The target is the crossover junction endodeoxyribonuclease RusA from Oceanospirillales, a member of a family of enzymes that resolve Holliday junctions. The site lies mostly on its β-strands, with an adjoining loop and a small part of a helix. The binder is a nanobody, and residues are numbered sequentially along each chain. All structures and binding effects described here are computed, and none has been measured.

Target sequence: MIEFSIPFPPSVNNITAVAKGRKIMSKRGRQFKKDAVAAIKPQYRGPVQTGRLALRLTLYPPCRRKRDIDNYSKGVLDAITAANVWADDELVDDIRVIRGPVVKGGACFVEISKFEGMS

Starting nanobody: EVQLVESGGGLVQPGGSLRLSCAASGFISSNYFMAWYRQAPGKGRELVAGILGPNTIFYADSVKGRFTISRDNAKNTLYLQMNSLRPEDTAVYYCAAIGFGWERGRWIEHWGQGTLVTVSS

A model of the two together, with the target as the first chain:
């Protein structure tokens, strides 16, 4: 079981921008990725995962503003990949996302485990 | 069965200090939000401070800079150091361990009995 906490992610709508007709990472997306990688590194020093994985995300929103929880996983997966926790986010076969209580400043708790599918 | 037992409450003058302890018996998963809440008479229970994972700590604005939350994983104990106490800090303080049980798909909460802190001249 791999576990760590990171900052509350931006929504998928806020992690990319358009510049010169091309999709690029937004300023918010770049800042979140930098901050999340910096948070992950001291919390996980293990090998790069290469097997099939299950991912569990607990979102602790910073306020009561209405949010669709399915919009908040993409930035997290990108940050986990950038932190070299796993080889590729394609390895994730099972993902669950839940809404936790509101906490000031927000947070996201990440749990990664081996996924054992049916044969 | 997890049990949480608070201690360290009491009567203190304004400007004083107290250290609250919360001893846990039984296993608490590392994904649990460990926290101190307080409830003043006639008011709702409010989060005072919390720890999520090894490096994520939260404080209510009203206590930031005055209170310090910490834990000792070897002793399975959560602490709240309360400095520069004010009359508005008067409340029953509760220790909580709150986590999501993925197998049954539900939130699991463990609460202590509370310890009274009274700040008065």
């Amino acid at each position: 079981m791999i576990e760590f906490s990171i900052p509350f992610p931006p929504s998928v709508n806020n992690i990319t921008a358009v510049a010169k007709g091309r999709k690029i990472m937004s300023k918010r997306g770049r800042q979140f990725k930098k901050d999340a990688v910096a948070a992950i590194k001291p919390q996980y020093r293990g090998p790069v995962q290469t097997g099939r994985l299950a991912l569990r995300l607990t979102l602790y929103p910073p306020c009561r503003r209405k949010r669709d929880i399915d919009n908040y996983s993409k930035g997290v997966l990108d940050a986990i990949t950038a932190a070299n926790v796993w080889a590729d986010d394609e390895l994730v076969d099972d993902i669950r996302v839940i809404r936790g209580p509101v906490v000031k400043g927000g947070a996201c708790f990440v749990e990664i485990s081996k996924f054992e599918g049916m044969s | 069965e997890v049990q949480l037992v608070e201690s360290g409450g009491g009567l203190v003058q304004p400007g004083g200090s107290l250290r609250l302890s919360c001893a846990a018996s039984g296993f608490i998963s590392s994904n649990y939000f460990m926290a101190w809440y307080r409830q003043a008479p006639g008011k709702g229970r409010e989060l005072v401070a919390g720890i999520l994972g090894p490096n994520t700590i939260f404080y209510a604005d009203s206590v930031k800079g005055r209170f310090t939350i910490s834990r000792d994983n070897a002793k399975n104990t959560l602490y709240l150091q309360m400095n520069s106490l004010r009359p508005e800090d008067t409340a029953v303080y509760y220790c909580a361990a709150i986590g999501f049980g993925w197998e049954r798909g539900r939130w699991i909460e463990h609460w202590g009995q509370g310890t009274l802190v009274t700040v008065s001249s």

Each variant is built on the current lead, the best design so far, and compared with it. The first, L52→I + F58→S, alters CDR2, where L52 rests against target Y60 and F109, and F58 against target V103 and A107. Predicted affinity is far higher, and both substitutions are kept. I52 adds target V103 to the leucine's partners, while S58 stays against V103 and hydrogen bonds to the backbone of target K104. Binder F33 also gains contact with target P101. The smaller serine may let the target loop settle closer, although this variant cannot separate the two effects.

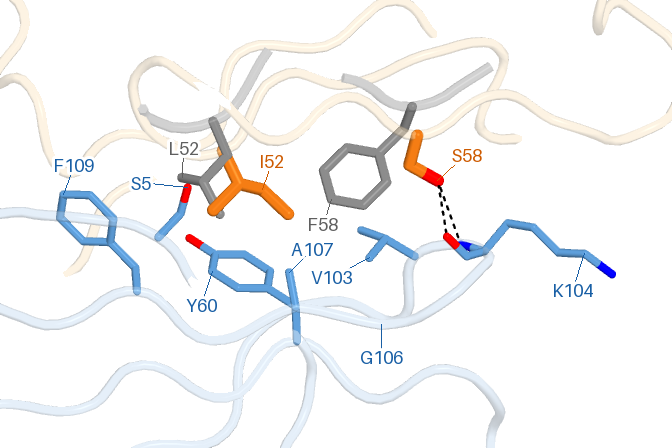
L52→I + F58→S, with old side chains in gray, new ones in orange, and target residues, including Y60, V103, K104 and F109, in blue. Dashes in these pictures mark polar contacts in a single prediction; some don't hold up in repeat predictions, and the text doesn't count them.

P54→N replaces a CDR2 proline that leans on Q43 in the target helix. Predicted affinity is about the same, and the current lead stands. N54 finds no lasting partner, which suggests that the proline's contact is worth little.

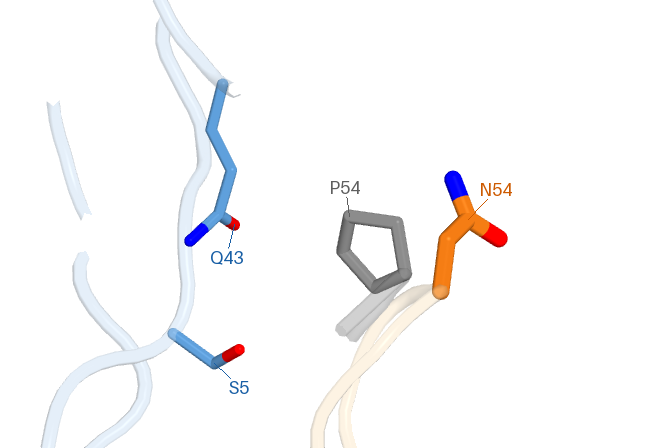
P54→N near target S5 and Q43.

In CDR1, F33→V replaces a ring that touches target Y60, P101 and V103. This variant is a far poorer predicted binder. It cannot be placed reliably on the target, perhaps because valine is too short to span this nonpolar patch.

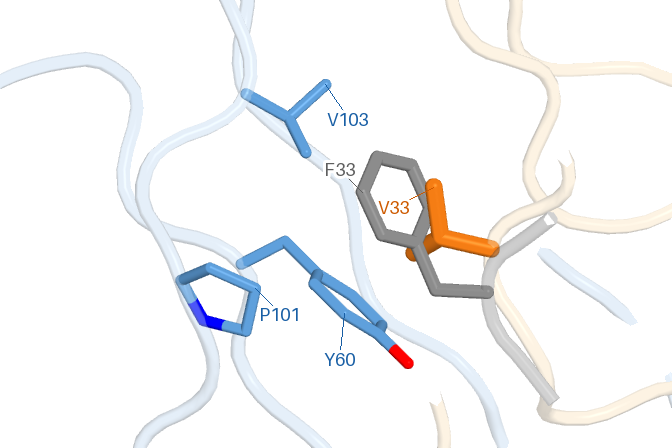
F33→V with target Y60, P101 and V103.

P54→R returns to the proline beside target Q43. The variant is predicted to bind more tightly and becomes the current lead. R54 only grazes target P42, so contacts do not explain the gain. Attraction to nearby acidic residues, such as target E3, is one possibility.

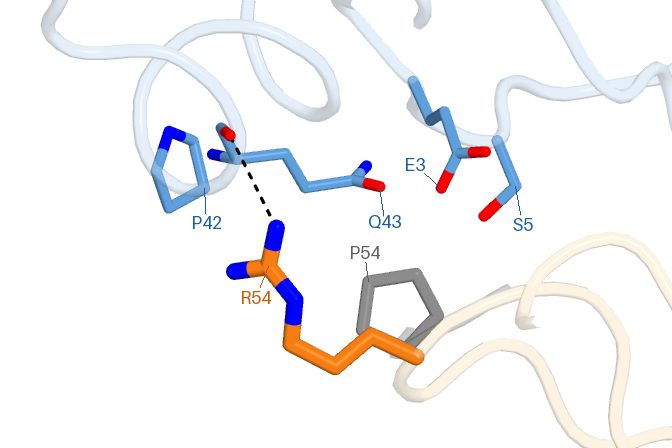
P54→R with target E3, S5, P42 and Q43.

I52→F + F100→S changes the isoleucine against target Y60, V103 and F109, along with a CDR3 ring lying on target I98. Predicted affinity is far lower, and no dependable binding arrangement emerges. Crowding at binder position 52, lost nonpolar surface at 100, or both could be responsible.

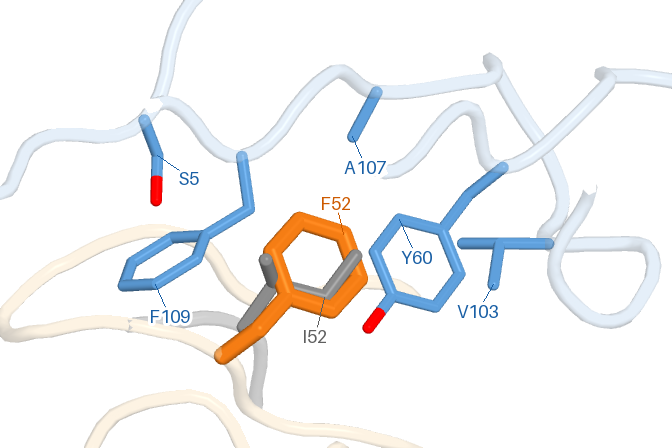
I52→F with target Y60, V103, A107 and F109.

In N55→R + S58→F, the asparagine has no steady partner in the current lead, while the serine touches target V103 and bonds to the K104 backbone. The pair is predicted to be very harmful. R55 reaches target P42 and Q43, and F58 spreads over target V103, K104, G106 and A107. However, the serine's hydrogen bond disappears, binder F33 leaves target P101, and framework D61 stops packing against target K104. A bulky ring may hold the loop away from its other partners.

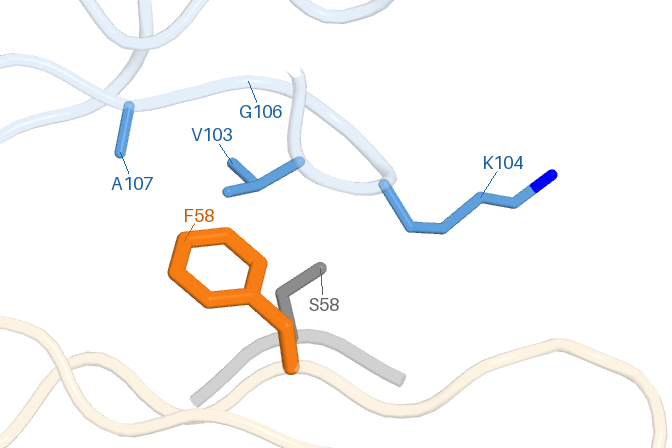
S58→F beside target V103, K104, G106 and A107.

S30→L + F100→Y replaces a CDR1 serine that hydrogen bonds to target E3 and adds a hydroxyl to the ring on target I98. The result is a better predicted binder, and both substitutions carry forward. L30 lies against target E3 and F109, and Y100 keeps the I98 contact. Elsewhere, binder I52 reaches target A107, and binder R54 bonds to the backbone of target E3. Extra cover for F109 is a plausible benefit, though neither substitution is tested alone.

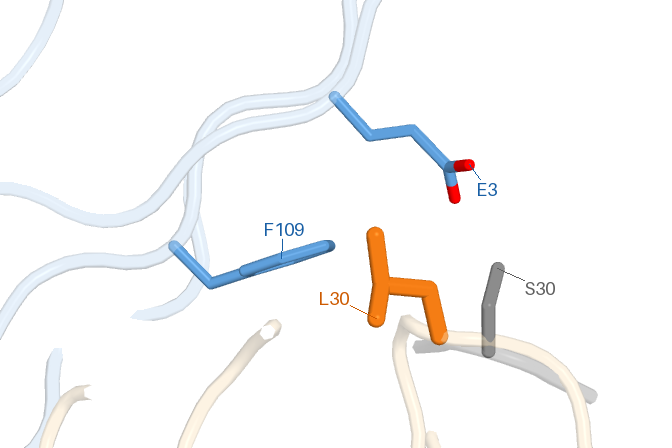
S30→L with target E3 and F109.

R54→P + G101→D exchanges the arginine now bonded to target E3 and a CDR3 glycine with no stable target contact. The variant is predicted to bind more weakly. P54 returns to target Q43, and D101 finds no partner. Binder I52 gains a backbone hydrogen bond to target S5, and binder W107 meets target T58 and P101, but these additions apparently do not compensate.

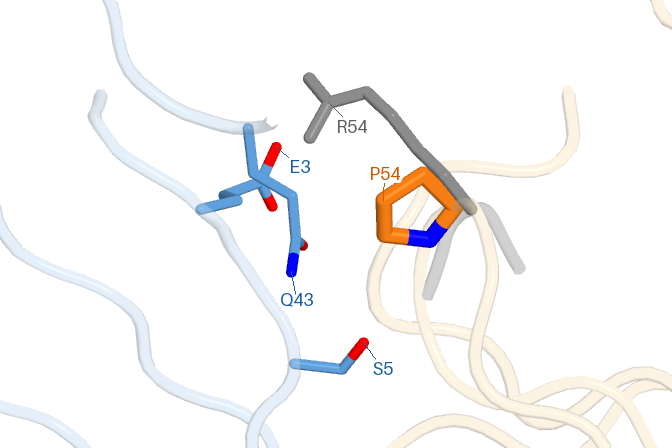
R54→P near target E3, S5 and Q43.

G101→D alone changes only that noncontacting glycine. It is predicted to be harmless but brings no gain and is not kept. The aspartate also stays clear of the target, and its neutral result points to the proline as the likely cause of the preceding loss.

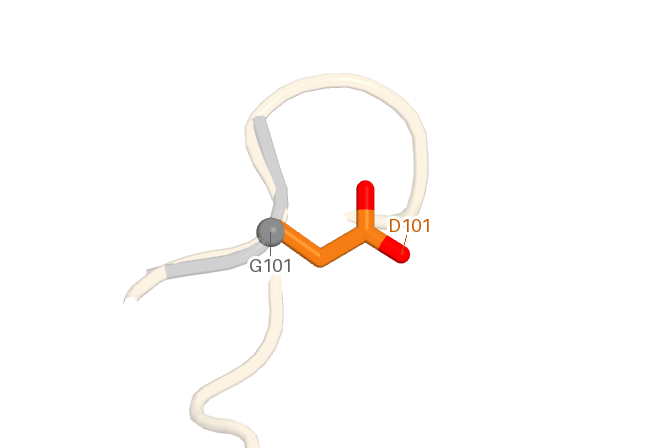
G101→D, with no target residue close enough to draw.

L30→I + R54→T alters the leucine lying against target E3 and F109 and the arginine bonded to the E3 backbone. This variant is predicted to bind much more weakly. I30 keeps E3 but no longer reaches F109, T54 merely brushes target Q43, and binder I52 loses target A107. Both new side chains branch close to the backbone and may lack the reach of those they replace, though their shares of the loss are unknown.

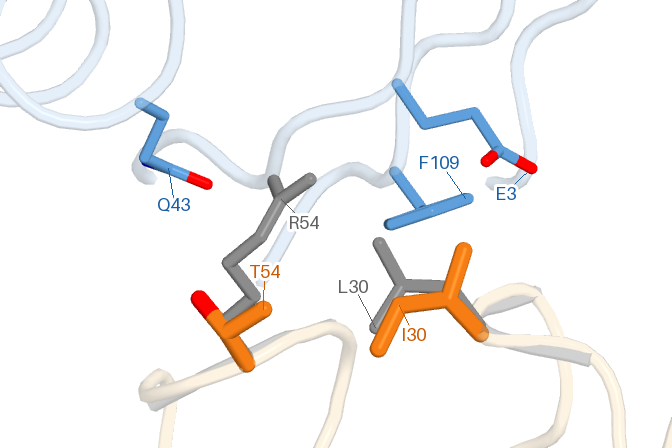
L30→I + R54→T near target E3, Q43 and F109.

R54→P alone replaces the residue bonded to the backbone of target E3. Predicted affinity is far lower. Proline touches target Q43 but offers neither a hydrogen bond donor nor a charge, and either could matter. The result agrees with the earlier gain from the opposite substitution. The contacts do not establish why the penalty is milder alongside G101→D.

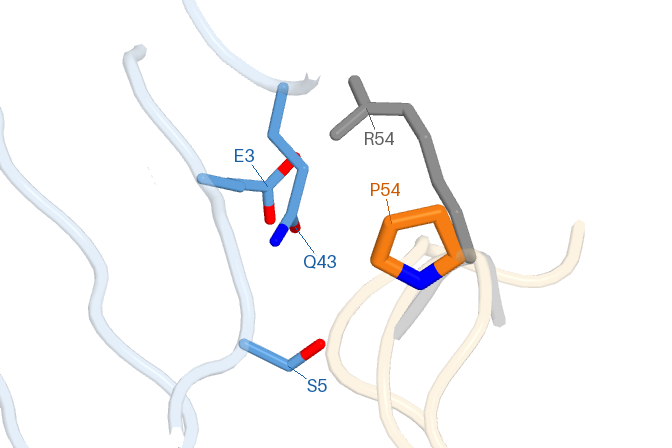
R54→P with target E3, S5 and Q43.

I52→L moves the branch point of a side chain that sits among target Y60, V103, A107 and F109. The substitution is predicted to be very harmful. L52 keeps Y60 and F109 and meets target S5, with a backbone hydrogen bond, but gives up V103 and A107. Binder L47 and S58 also lose target V103, and binder R54 loses its bond to target E3. Since leucine and isoleucine are the same size, shape is the likely cause: isoleucine seems to seat this part of the nanobody so that several residues can gather around V103.

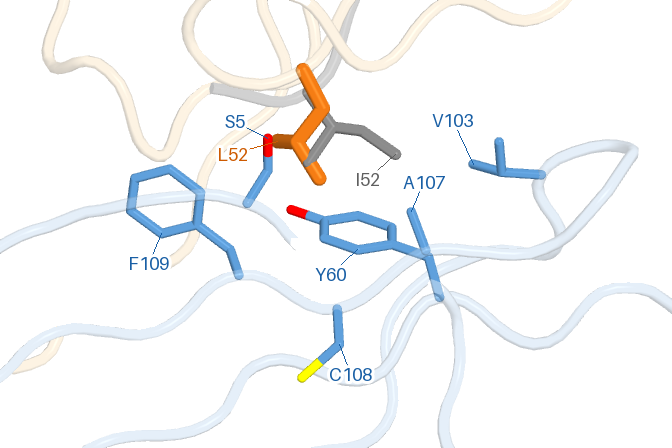
I52→L among target S5, Y60, V103, A107 and F109.

R54→G + Y100→R changes the arginine at target E3 and the tyrosine resting on target I98. The result is a far poorer predicted binder. G54 only skims target S5 and Q43, while R100 still lies on I98. Binder N55 gains a hydrogen bond to target S5, and binder I52 parts from target A107. Removing the arginine at 54 could account for the loss, but a charged group may also be a poor substitute for a ring beside nonpolar I98.

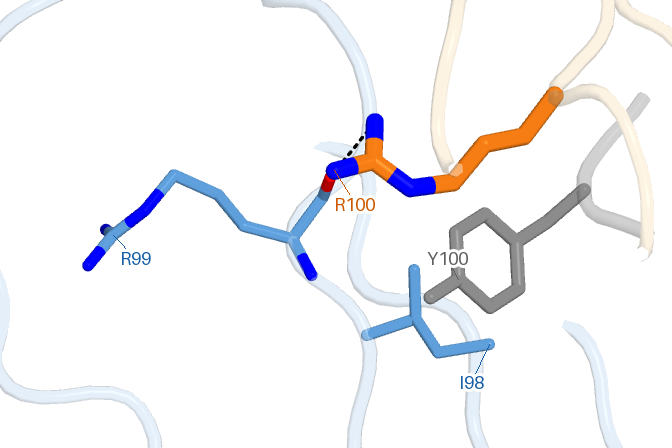
Y100→R beside target I98 and R99.

G99→R puts a long, charged side chain in place of a CDR3 glycine that has no lasting target contact. It is predicted to be helpful, and the variant becomes the current lead. Binder R99 finds no steady partner either, and binder R54 loses its bond to the target E3 backbone, so the contacts do not explain the improvement. Replacing glycine may stiffen CDR3, or the charge may act at a distance.

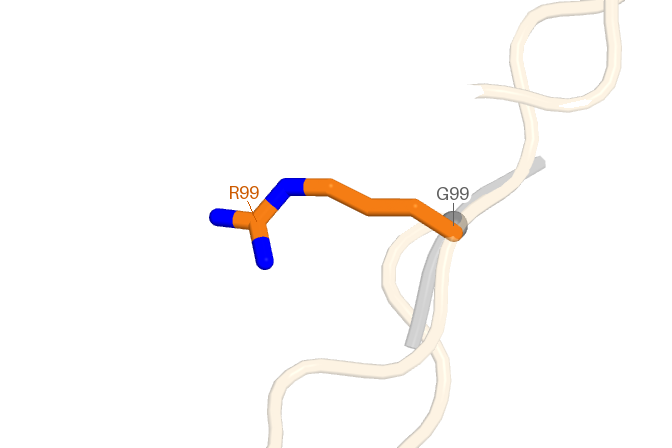
G99→R, with no target residue near enough to be shown.

G53→L enlarges a CDR2 glycine that lies just within reach of target S5 and F109. Predicted affinity is far lower. L53 presses against target F4, S5 and F109, but binder L30 loses target E3 and F109, and binder I52 loses target V103. The leucine probably acts as a wedge, making its own contacts at the expense of its neighbors'.

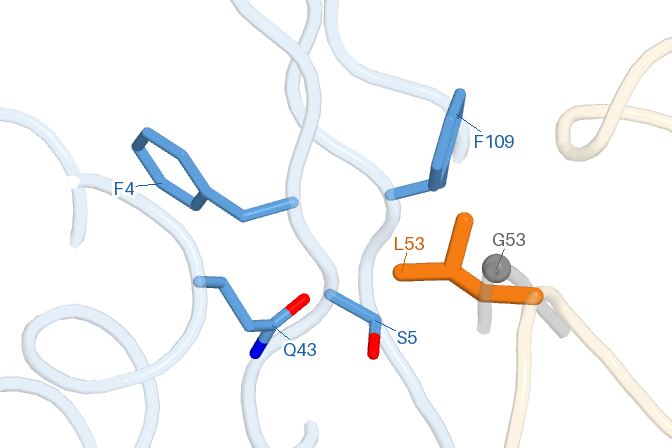
G53→L with target F4, S5, Q43 and F109.

In I52→F + Y59→H, the isoleucine touches target Y60, V103 and F109, and the tyrosine makes only glancing contact with target K104. The variant is predicted to bind much more weakly. H59 remains as peripheral as the tyrosine. F52 contacts target Y60, V103 and A107 and forms a backbone hydrogen bond to target S5, but leaves F109. Binder L30, F33 and S58 lose target E3, P101 and V103, respectively. Both variants containing F52 fare badly, which suggests that the ring is too large, although neither isolates it.

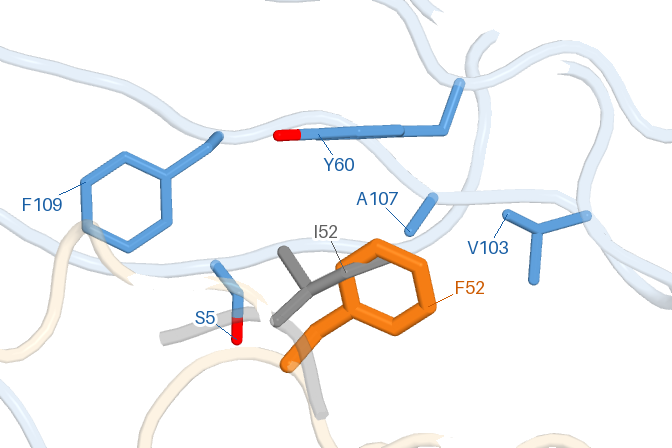
I52→F among target S5, Y60, V103, A107 and F109.

G53→F + S58→I replaces the glycine near target S5 and F109 and the serine that touches target V103 and bonds to the K104 backbone. The pair is predicted to be very harmful, and the nanobody has no reliable placement on the target. A ring at 53 may crowd the interface as leucine appears to, and the isoleucine side chain at 58 cannot form the serine's hydrogen bond. Either might be enough.

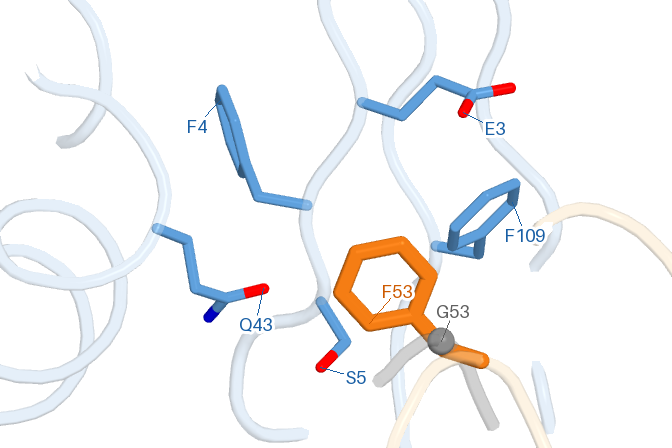
G53→F near target E3, F4, S5, Q43 and F109.

N31→I + Y100→I changes a CDR1 asparagine that rests on target F109 and hydrogen bonds to target E111, together with the tyrosine on target I98. This is a far poorer predicted binder, and the nanobody shifts on the target. I31 now meets target Y60 and A107 and makes a backbone hydrogen bond to target S5, while I100 lands on target P7 and A39. Binder L30, S58 and D61 lose their packing with target E3, V103 and K104, respectively. The bond to E111, the ring on I98, or both may help fix the nanobody's orientation.

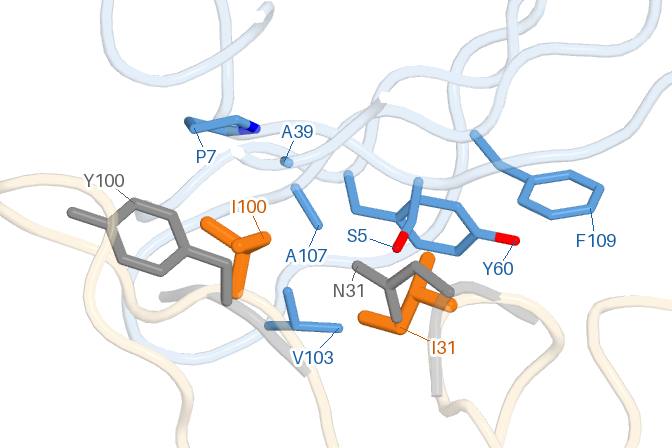
N31→I + Y100→I, with the old binder laid onto the new pose, near target S5, P7, A39, Y60 and A107.

T56→I + G101→D replaces a CDR2 threonine that hydrogen bonds to target S5 and, again, the noncontacting CDR3 glycine. Predicted affinity is essentially unchanged, and the current lead stays. I56 lies against target S5, I6 and A107, while D101 remains without a partner. Because G101→D alone is neutral in an earlier lead, the new packing probably just offsets the lost hydrogen bond.

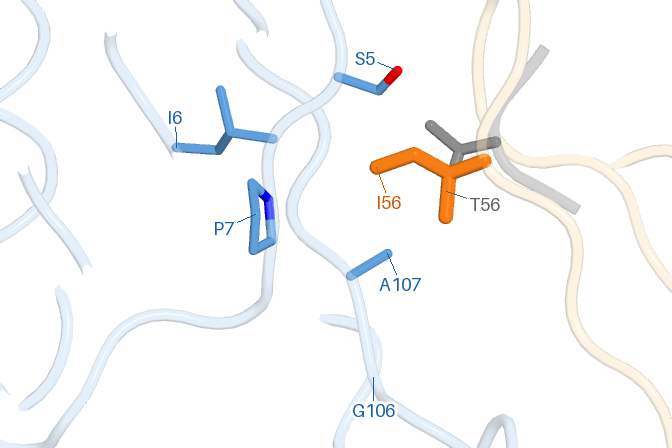
T56→I with target S5, I6, P7, G106 and A107.

The best design overall is the variant that adds G99→R. It differs from the starting nanobody by S30→L + L52→I + P54→R + F58→S + G99→R + F100→Y. Its predicted affinity is far higher than that of the start, and its interface is modelled with confidence.

Final nanobody: EVQLVESGGGLVQPGGSLRLSCAASGFISLNYFMAWYRQAPGKGRELVAGIIGRNTISYADSVKGRFTISRDNAKNTLYLQMNSLRPEDTAVYYCAAIRYGWERGRWIEHWGQGTLVTVSS

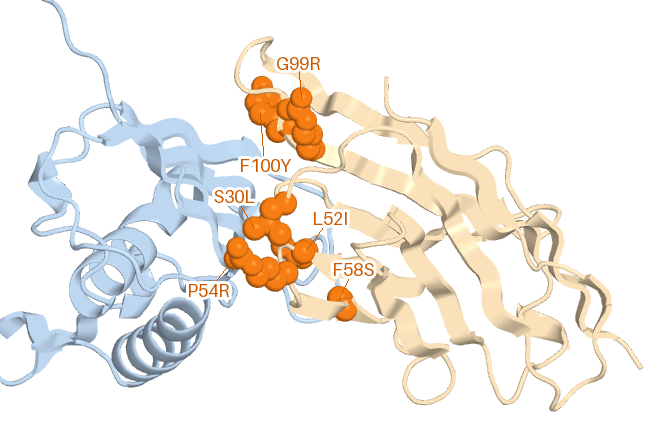
The whole final complex, with the target in pale blue, the binder in pale orange, and side chains that differ from the start as orange spheres.

The predictions favor a binder that covers the target's nonpolar strand surface and adjoining loop with closely fitted side chains. At the center, binder F33 and I52 share target Y60 and V103 and extend to P101 and F109, respectively. Position 33 does better with a ring than with valine, and 52 with isoleucine rather than leucine or, probably, phenylalanine. Binder L30 adds cover for target F109, and framework L47 for target V103. In CDR3, an aromatic residue at 100 joins W102 and W107 around target I98, although the two tryptophans are never varied.

Polar contacts border this core. Binder N31 and W102 hydrogen bond to target E111, a small serine at 58 bonds to the backbone of target K104, and binder D61 forms a salt bridge with that lysine. Arginine is favored at binder positions 54 and 99, though neither has a steady contact in the final complex to explain it. Position 56 appears to accept threonine or isoleucine, and 101 glycine or aspartate.

The predictions argue against bulky replacements for binder G53 or S58, and against giving up the ring at 33 or the arginine at 54. Variants that lose the ring at 100 or the asparagine at 31 also fare poorly, though always alongside another substitution. On this target, a side chain that gains contacts of its own while displacing its neighbors from the loop around V103 or from F109 tends to lower predicted affinity.